User: The target is ribose 5-phosphate isomerase B.

Target sequence: MASKIIAIACDHGGFGLKSTLVEELKKQGFDILDLGCNTTDSVDYPDYAYKLAQAIKDGQAERGIVVCGSGIGISIAVNRFPEVRCALIHDALGARMCREHNDANVIAFGDRMIGVATALDAMNVFLNTEFEGGRHARRVEKLSNPPV

Starting antibody Fv, numbered sequentially along each chain: VH: EVQLQESGPSLVKPSQTLSLTCSVTGDSINLRQLSWIRKFPGNKLEYMGYIRKKGDTVYHPSLKSRISITRDTSKNQHYLQLSSVTTEDTATYYCANSFLGYWGEGTLVTVSA VL: DIVLTQSPATLSVTPGDSVSLSCRASQSIYLMVHWYQQKSHESPRLLIKYADVLESGIPSRFSGSGSGTDFTLSINSVETEDFGMYFCQQSDNDTWTFGGGTKLEIK

Predicted starting complex, target first:
């Protein structure tokens, strides 16, 4: 059973959407590890991505959400950690696929790229969709063990 | 409420192996990641090592040759073994999930002939 | 190992004073610093995670700041229950280390 603790992080460009997602998660009864940022002043998105990735690596949360302006940079940053499988998603279908096929434990949104209703829908699908396993498990294992 | 409790001997002789048990109780998710931390006389803290959710361990390099952290998930227990102890290993030993804010009460272990 | 140097070693204050405790890392640890309080005969208590994230249940008079190598724990209007040891800890690499501590004591 997945933990009810959700880690969430953003840079300044994702602060608005992150705040909305936090409110919805609280309504649904999740415990939230809010790693910031909590300002509109300019910050460096990798710093906040690394906080979240570290929290996943250390078992403080099993699932996470990252947000920046486009979602692209923050998704790249968290994926530097092999313990993280972050999917940059744009709708509920992407949320479903990344769970069913890729065992994604983190999703990324772009605050400037996704509408709030669509992000809320995608977040709910992410939280409620199981990994399919089977043939996908072998491919996910390869993701966790890249050539060095 | 999650509770952690260390148990084991309070006195160990030099060259012996120090063995401690951490028992986890409460209605929270079983603590799969757990650390051992010790406080020396003089208020210095050392992160000795930890066991991650997957069961792999990370040890402080200075202890790597003589430390073992293991667990029994069926008993909700974690174990510390520190071999070849000297008087410099006299400390209060804690088990913890420090990032979730759960700490045991600590147990003083004195290494003395 | 990443060395964390805390200063001052001892800080004597009167209840009501505001204080700042310093933690300096031997190399950049980004935001991967955490602050603990330990009172006499008690276990450490987590105060701040990841430089500036206040732990649930910790009074708002505690705050954290900094990035890279220089970090600060601030206590606005020290209360009598705040006296004790304060430690920073880094988690930037797998070999987690503590600072040497700052003792906050009543003047």
């Amino acid at each position: 059973m997945a933990s009810k603790i959700i880690a969430i992080a953003c840079d300044h460009g994702g602060f608005g959407l992150k705040s909305t997602l936090v409110e919805e998660l609280k309504k649904q009864g999740f415990d939230i590890l809010d790693l910031g940022c909590n300002t509109t002043d300019s910050v460096d998105y990798p710093d906040y991505a690394y906080k979240l990735a570290q929290a996943i690596k250390d078992g403080q949360a099993e699932r996470g959400i990252v947000v920046c302006g486009s979602g692209i940079g923050i998704s790249i940053a968290v994926n530097r950690f092999p313990e993280v499988r972050c999917a940059l998603i744009h709708d509920a279908l992407g949320a479903r696929m990344c769970r069913e096929h890729n065992d994604a434990n983190v999703i990324a949104f772009g605050d400037r790229m996704i509408g709030v209703a669509t992000a809320l829908d995608a977040m709910n699908v992410f939280l409620n969709t199981e990994f399919e396993g089977g043939r996908h498990a072998r491919r996910v294992e390869k993701l966790s063990n890249p050539p060095v | 409420e999650v509770q952690l409790q260390e148990s084991g001997p309070s006195l160990v002789k030099p060259s012996q192996t120090l063995s401690l048990t951490c028992s986890v109780t409460g209605d929270s998710i079983n603590l799969r990641q757990l650390s051992w931390i010790r406080k020396f006389p003089g208020n210095k803290l050392e992160y000795m090592g930890y066991i991650r959710k997957k069961g792999d361990t990370v040890y402080h390099p200075s202890l790597k040759s003589r430390i073992s952290i293991t667990r029994d998930t069926s008993k909700n227990q974690h174990y510390l073994q520190l071999s070849s102890v000297t008087t410099e290993d006299t400390a209060t030993y804690y088990c913890a999930n420090s990032f979730l804010g759960y700490w045991g009460e600590g147990t003083l272990v004195t290494v003395s002939a | 190992d990443i060395v964390l140097t805390q200063s001052p070693a001892t800080l004597s204050v009167t209840p009501g004073d505001s204080v700042s405790l310093s933690c300096r890392a031997s190399q950049s640890i980004y935001l991967m610093v955490h602050w603990y309080q330990q009172k006499s005969h008690e276990s450490p208590r987590l105060l701040i995670k990841y430089a500036d994230v206040l732990e649930s249940g910790i009074p708002s008079r505690f705050s954290g700041s900094g990035s890279g190598t220089d970090f600060t724990l601030s206590i606005n209007s020290v209360e009598t229950e705040d006296f004790g040891m304060y430690f920073c800890q880094q988690s930037d690499n797998d070999t987690w280390t503590f600072g040497g501590g700052t003792k906050l004591e009543i003047k």

All structures and effects discussed here are model predictions, untested by experiment.

What does VH p.Arg52His do?

Expert: VH Arg52, in CDR-H2, lies near the like-charged target Lys57. With histidine, predicted binding is much weaker. The variant has no reliable pose, and the contacts don't explain why removing an apparent repulsion hurts.

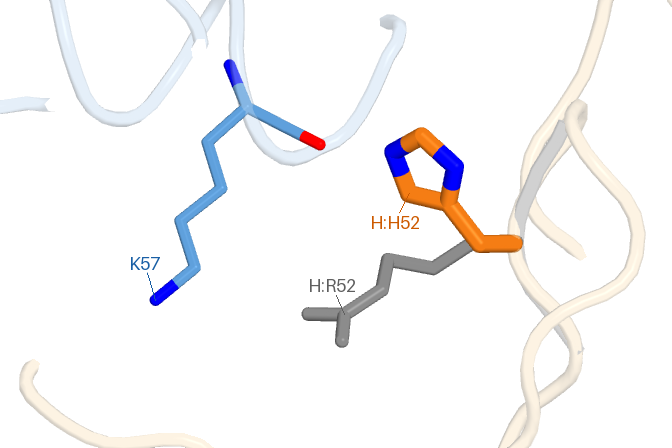
VH p.Arg52His overlaid on the baseline pose near target Lys57, with the old side chain gray, the new one orange and target residues blue. Throughout, dashed lines are the polar contacts of just the one model drawn; only those that persist from model to model count as bonds in the text.

User: What about VL p.Tyr30Phe?

Expert: This CDR-L1 tyrosine only grazes target Asp47. Predicted affinity decreases sharply, and no pose is dependable. Only the hydroxyl is removed, so it may matter more near that acidic residue than the faint contact suggests.

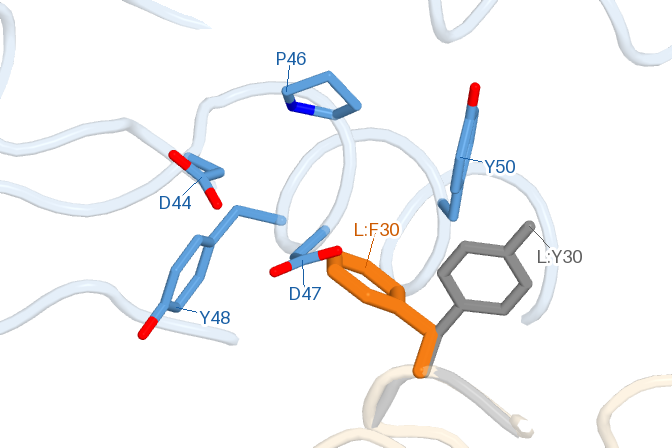
VL p.Tyr30Phe overlaid on the baseline pose, with target Pro46, Asp47 and Tyr50.

User: And VH p.Leu100Ile with VL p.Tyr50Trp, p.Asp52Ser and p.Ser91Phe?

Expert: VH Leu100, in CDR-H3, rests against target Gln60. In CDR-L2, VL Tyr50 contacts target Leu35, Lys51, Gln54 and Gln60, hydrogen bonding to Gln60 and, through backbone, to Lys51. VL Asp52 forms a salt bridge with Lys51, and VL Ser91, in CDR-L3, has a backbone hydrogen bond to Gln54.

The combination is computed to be highly unfavorable, and its placement is uncertain. Losing the salt bridge or adding bulk could be responsible, but no mutation can be singled out.

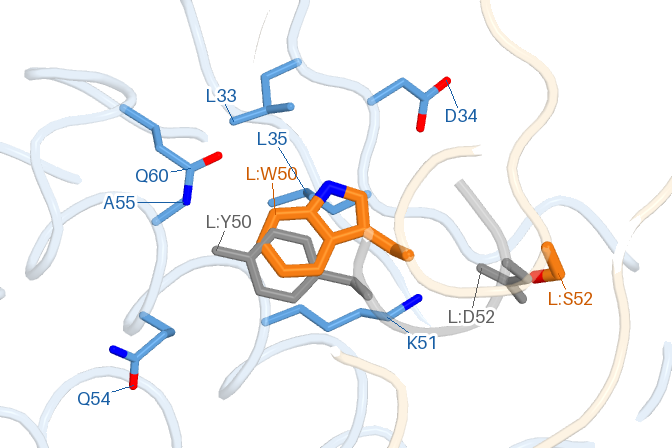
VL p.Tyr50Trp and p.Asp52Ser, with target Leu35, Lys51, Gln54 and Gln60.

User: How does VL p.Tyr50Asn fare alone?

Expert: It replaces the ring spanning target Leu35, Lys51, Gln54 and Gln60. This variant is expected to be a far weaker binder, with no settled pose. Asparagine can hydrogen bond, but is probably too small and polar to cover that surface.

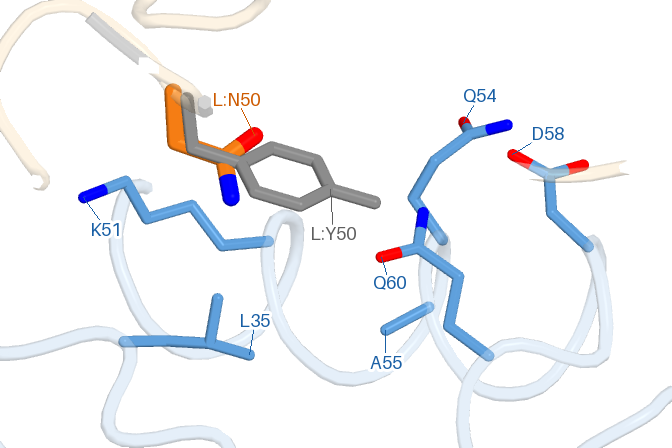
VL p.Tyr50Asn overlaid on the baseline pose, with target Leu35, Lys51, Gln54 and Gln60.

User: What happens with VH p.Gln33His, p.Arg52Tyr and p.Leu100Lys plus VL p.Val33Leu?

Expert: VH Gln33, in CDR-H1, hydrogen bonds to the target Asp58 backbone. VH Arg52 neighbors target Lys57, VH Leu100 touches target Gln60, and VL Val33 has no consistent target contact.

Predicted binding is much weaker, without a trustworthy pose. The cause is unresolved, though both variants that replace VH Arg52 fare poorly.

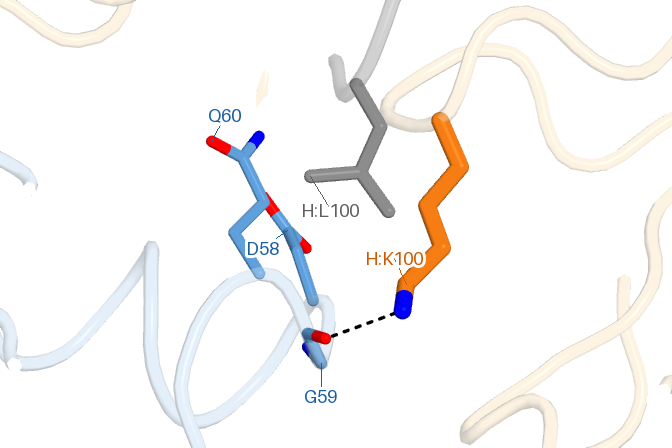
VH p.Leu100Lys, with target Asp58, Gly59 and Gln60.

User: What is the effect of VL p.Leu31Tyr?

Expert: This CDR-L1 leucine lies against Asp47 and Lys51 on a target helix. The mutation is computed to be strongly unfavorable. No clear pose emerges; perhaps the longer, rigid tyrosine cannot fit where leucine does.

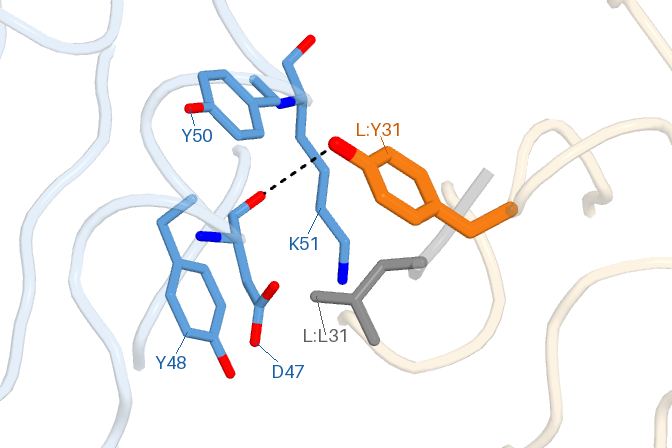
VL p.Leu31Tyr, with target Asp47, Tyr48, Tyr50 and Lys51.

User: And VH p.Phe99His with VL p.Met32His?

Expert: VH Phe99, in CDR-H3, contacts target Asp58 and Gln60, while VL Met32, in CDR-L1, contacts target Tyr50 and Gln54. Predicted affinity decreases steeply, leaving the pose undetermined. Both positions may prefer nonpolar side chains, although the pair cannot show which matters.

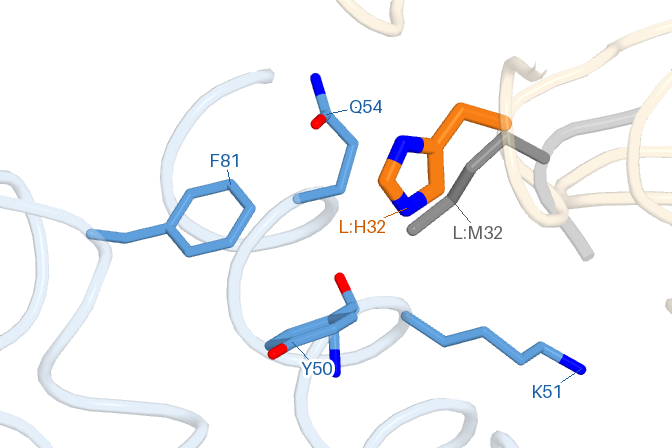
VL p.Met32His, with target Tyr50, Lys51 and Gln54.

User: What about VL p.Met32Phe?

Expert: Here only the methionine against target Tyr50 and Gln54 changes. Predicted binding is much stronger, and this variant replaces the starting design as the baseline.

Phenylalanine sits against Gln54, and the pose shifts. VL Tyr30 gains a hydrogen bond to target Asp47, VH Leu100 reaches target Ile5, and VH Lys53 packs against target Glu62. VH Phe99 loses target Asp58, and VL Asp94 loses its salt bridge to target Lys57. A rigid nonpolar ring may seat the antibody better on the helix than flexible methionine does.

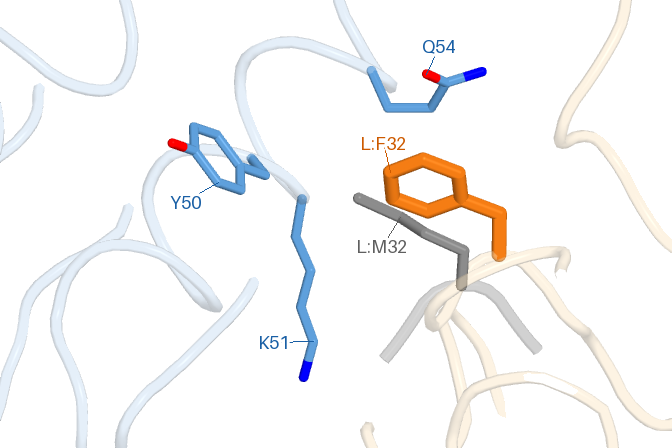
VL p.Met32Phe, with target Tyr50, Lys51 and Gln54.

User: What do VH p.Ile29Val and p.Phe99Leu do?

Expert: In the baseline, VH Ile29, in CDR-H1, touches target Met1, and VH Phe99 touches target Gln60. Predicted affinity increases, so both mutations are carried forward.

VH Val29 contacts target Ile5 and makes a backbone hydrogen bond to Ser3, while VH Leu99 meets target Asp58 and Gln60. VH Leu100 also contacts Gln60, and VL Tyr50 gains a hydrogen bond to Asp58. Smaller hydrophobic residues may let the loops settle closer, though the credit is shared.

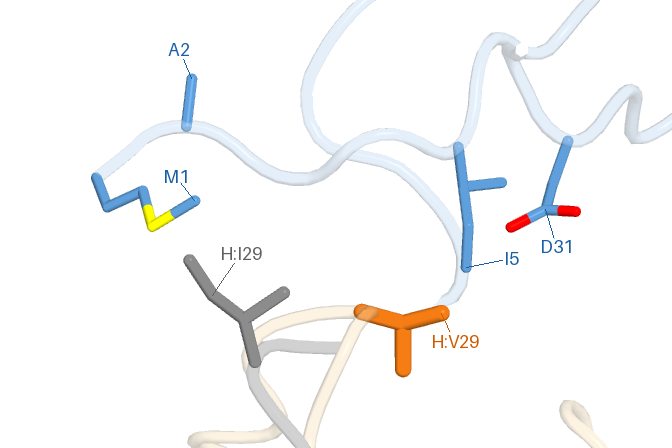
VH p.Ile29Val, with target Met1, Ala2, Ile5 and Asp31.

User: How about VL p.Phe32Leu with p.Tyr50His?

Expert: VL Phe32 now touches target Tyr50 and Gln54. VL Tyr50 covers target Leu35, Lys51, Gln54, Ala55 and Gln60, with hydrogen bonds to Asp58 and Gln60.

A far weaker binder is expected, and the complex cannot be placed reliably. Shrinking both side chains plausibly leaves the helix poorly covered, but their effects are not separable.

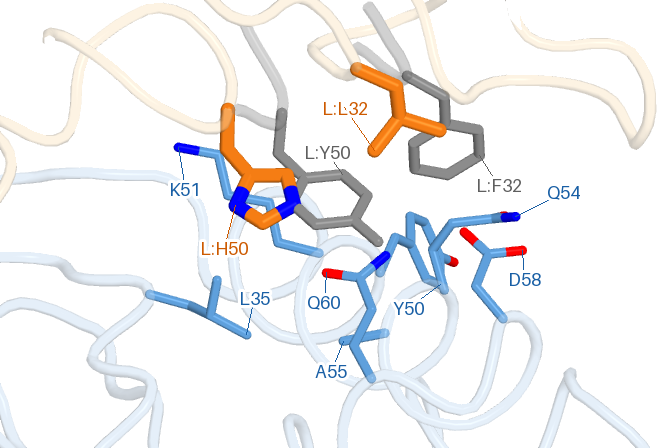
VL p.Tyr50His and p.Phe32Leu, with target Leu35, Tyr50, Lys51 and Gln54.

User: And VL p.Tyr50Phe?

Expert: The tyrosine has that same broad footprint, including hydrogen bonds to target Asp58 and Gln60. Predicted binding is essentially unchanged, and the baseline keeps tyrosine.

Phenylalanine retains target Leu35, Lys51 and Gln54 but neither hydrogen bond. Given the asparagine result, the ring seems to matter much more than the hydroxyl.

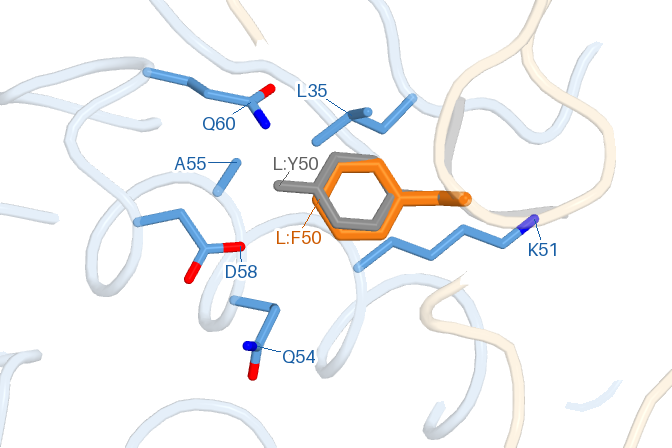
VL p.Tyr50Phe, with target Leu35, Lys51, Gln54, Asp58 and Gln60.

User: What about VH p.Gln33Phe and p.Lys53Tyr with VL p.Ser91Asn and p.Trp96Tyr?

Expert: VH Gln33 hydrogen bonds to the target Asp58 backbone, and VH Lys53, in CDR-H2, forms a salt bridge with target Glu62. In CDR-L3, VL Ser91 hydrogen bonds to target Gln54 and Asp58, and VL Trp96 leans on Asp58. The set is computed to be favorable and becomes the baseline.

VH Phe33 contacts target Gly59 and Gln60. VH Tyr53 spreads over target Ser3, Ile5, Gly59, Gln60 and Glu62, hydrogen bonding to the Gln60 backbone. VL Asn91 keeps serine's bonds, and VL Tyr96 adds one to Asp58. Elsewhere, VH Ser28 and Tyr102 bond to target Asp31 and VH Leu100 reaches target Leu33, while VH residues 29, 99 and 100 each lose a contact. Broader packing or the extra hydrogen bonds could explain the gain.

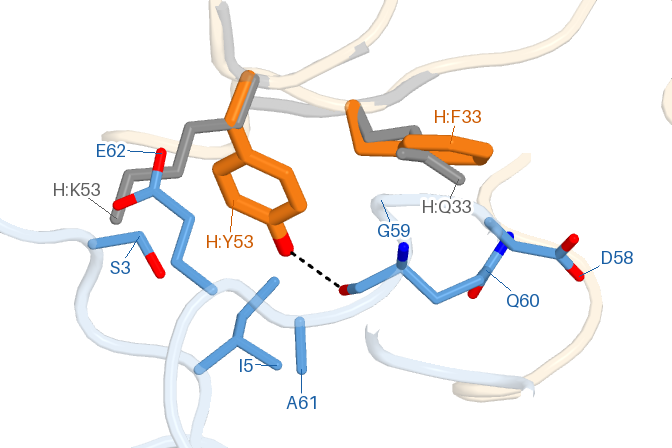
VH p.Lys53Tyr and p.Gln33Phe, with the previous binder overlaid on the new pose beside target Ser3, Ile5, Gly59, Gln60 and Glu62.

User: What if two are reversed, with VH p.Phe33Gln and p.Tyr53Lys?

Expert: These rings cover the target's Gly59 to Glu62 loop, with VH Tyr53 also reaching Ser3 and Ile5. Predicted affinity stays about the same, so the baseline stands.

The pose shifts: VH Gln33 has no lasting contact, VH Lys53 just brushes target Glu62, and VH Leu99 and Leu100 rearrange around target Asp58 and Gln60. The preceding gain therefore probably owes more to the two VL mutations, despite the rings' extensive contacts.

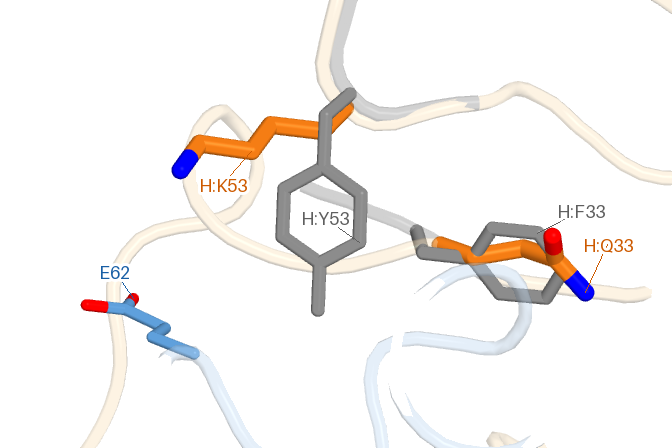
VH p.Tyr53Lys and p.Phe33Gln, with the baseline binder overlaid on the new pose beside target Glu62.

User: And VH p.Tyr53Phe with VL p.Tyr96His?

Expert: VH Tyr53 has its wide footprint and bond to the target Gln60 backbone; VL Tyr96 both touches and hydrogen bonds to target Asp58. This variant is expected to be a stronger binder, and both mutations are kept.

VH Phe53 contacts only target Ser3 and Glu62. VL His96 preserves the bond to Asp58, and VH Tyr50 adds another. The smaller histidine may make room for that bond, though neither mutation is isolated.

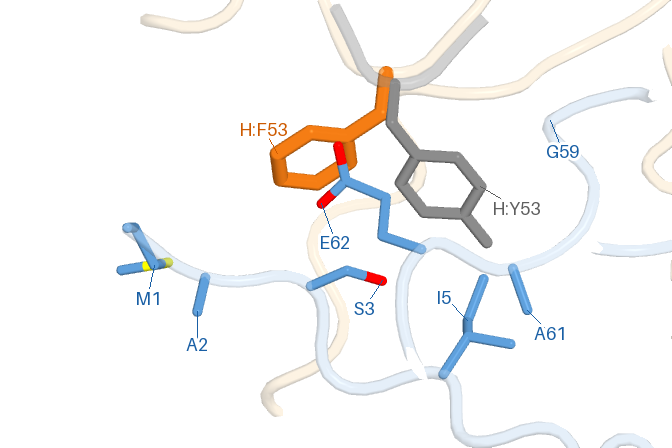
VH p.Tyr53Phe, with target Ser3, Ile5, Gly59 and Glu62.

User: Which design is best overall, and what does this target want?

Expert: That last variant is best, with a confidently modelled interface and much stronger predicted binding than the start.

Its sequence is: VH: EVQLQESGPSLVKPSQTLSLTCSVTGDSVNLRFLSWIRKFPGNKLEYMGYIRFKGDTVYHPSLKSRISITRDTSKNQHYLQLSSVTTEDTATYYCANSLLGYWGEGTLVTVSA VL: DIVLTQSPATLSVTPGDSVSLSCRASQSIYLFVHWYQQKSHESPRLLIKYADVLESGIPSRFSGSGSGTDFTLSINSVETEDFGMYFCQQNDNDTHTFGGGTKLEIK

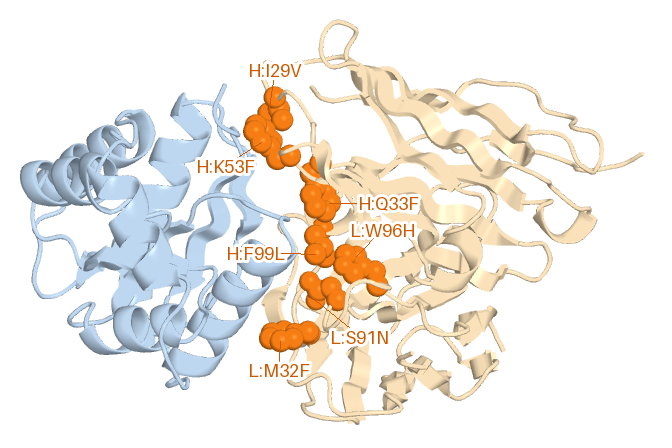
The whole final complex, with the target pale blue, the binder pale orange and side chains that differ from the start as orange spheres.

The predictions favor nonpolar coverage of the target helix from Asp47 to Gln54: phenylalanine at VL 32, leucine at VL 31, and tyrosine or phenylalanine at VL 50, which also reaches target Leu35. Polar partners flank this patch, with VL Tyr30 bonding to target Asp47 and VL Asp52 pairing with target Lys51.

Target Asp58 appears to suit hydrogen-bond donors, here VL Asn91, VL His96 and VH Tyr50. Leucines at VH 99 and 100 cover target Gln60, Ile5 and Leu33, while the rings at VH 33 and 53 look less essential.

The predictions argue against a small polar residue at VL 50, tyrosine at VL 31, removing the VL Tyr30 hydroxyl, and replacing VH Arg52, though these lessons rest mainly on variants of the starting design.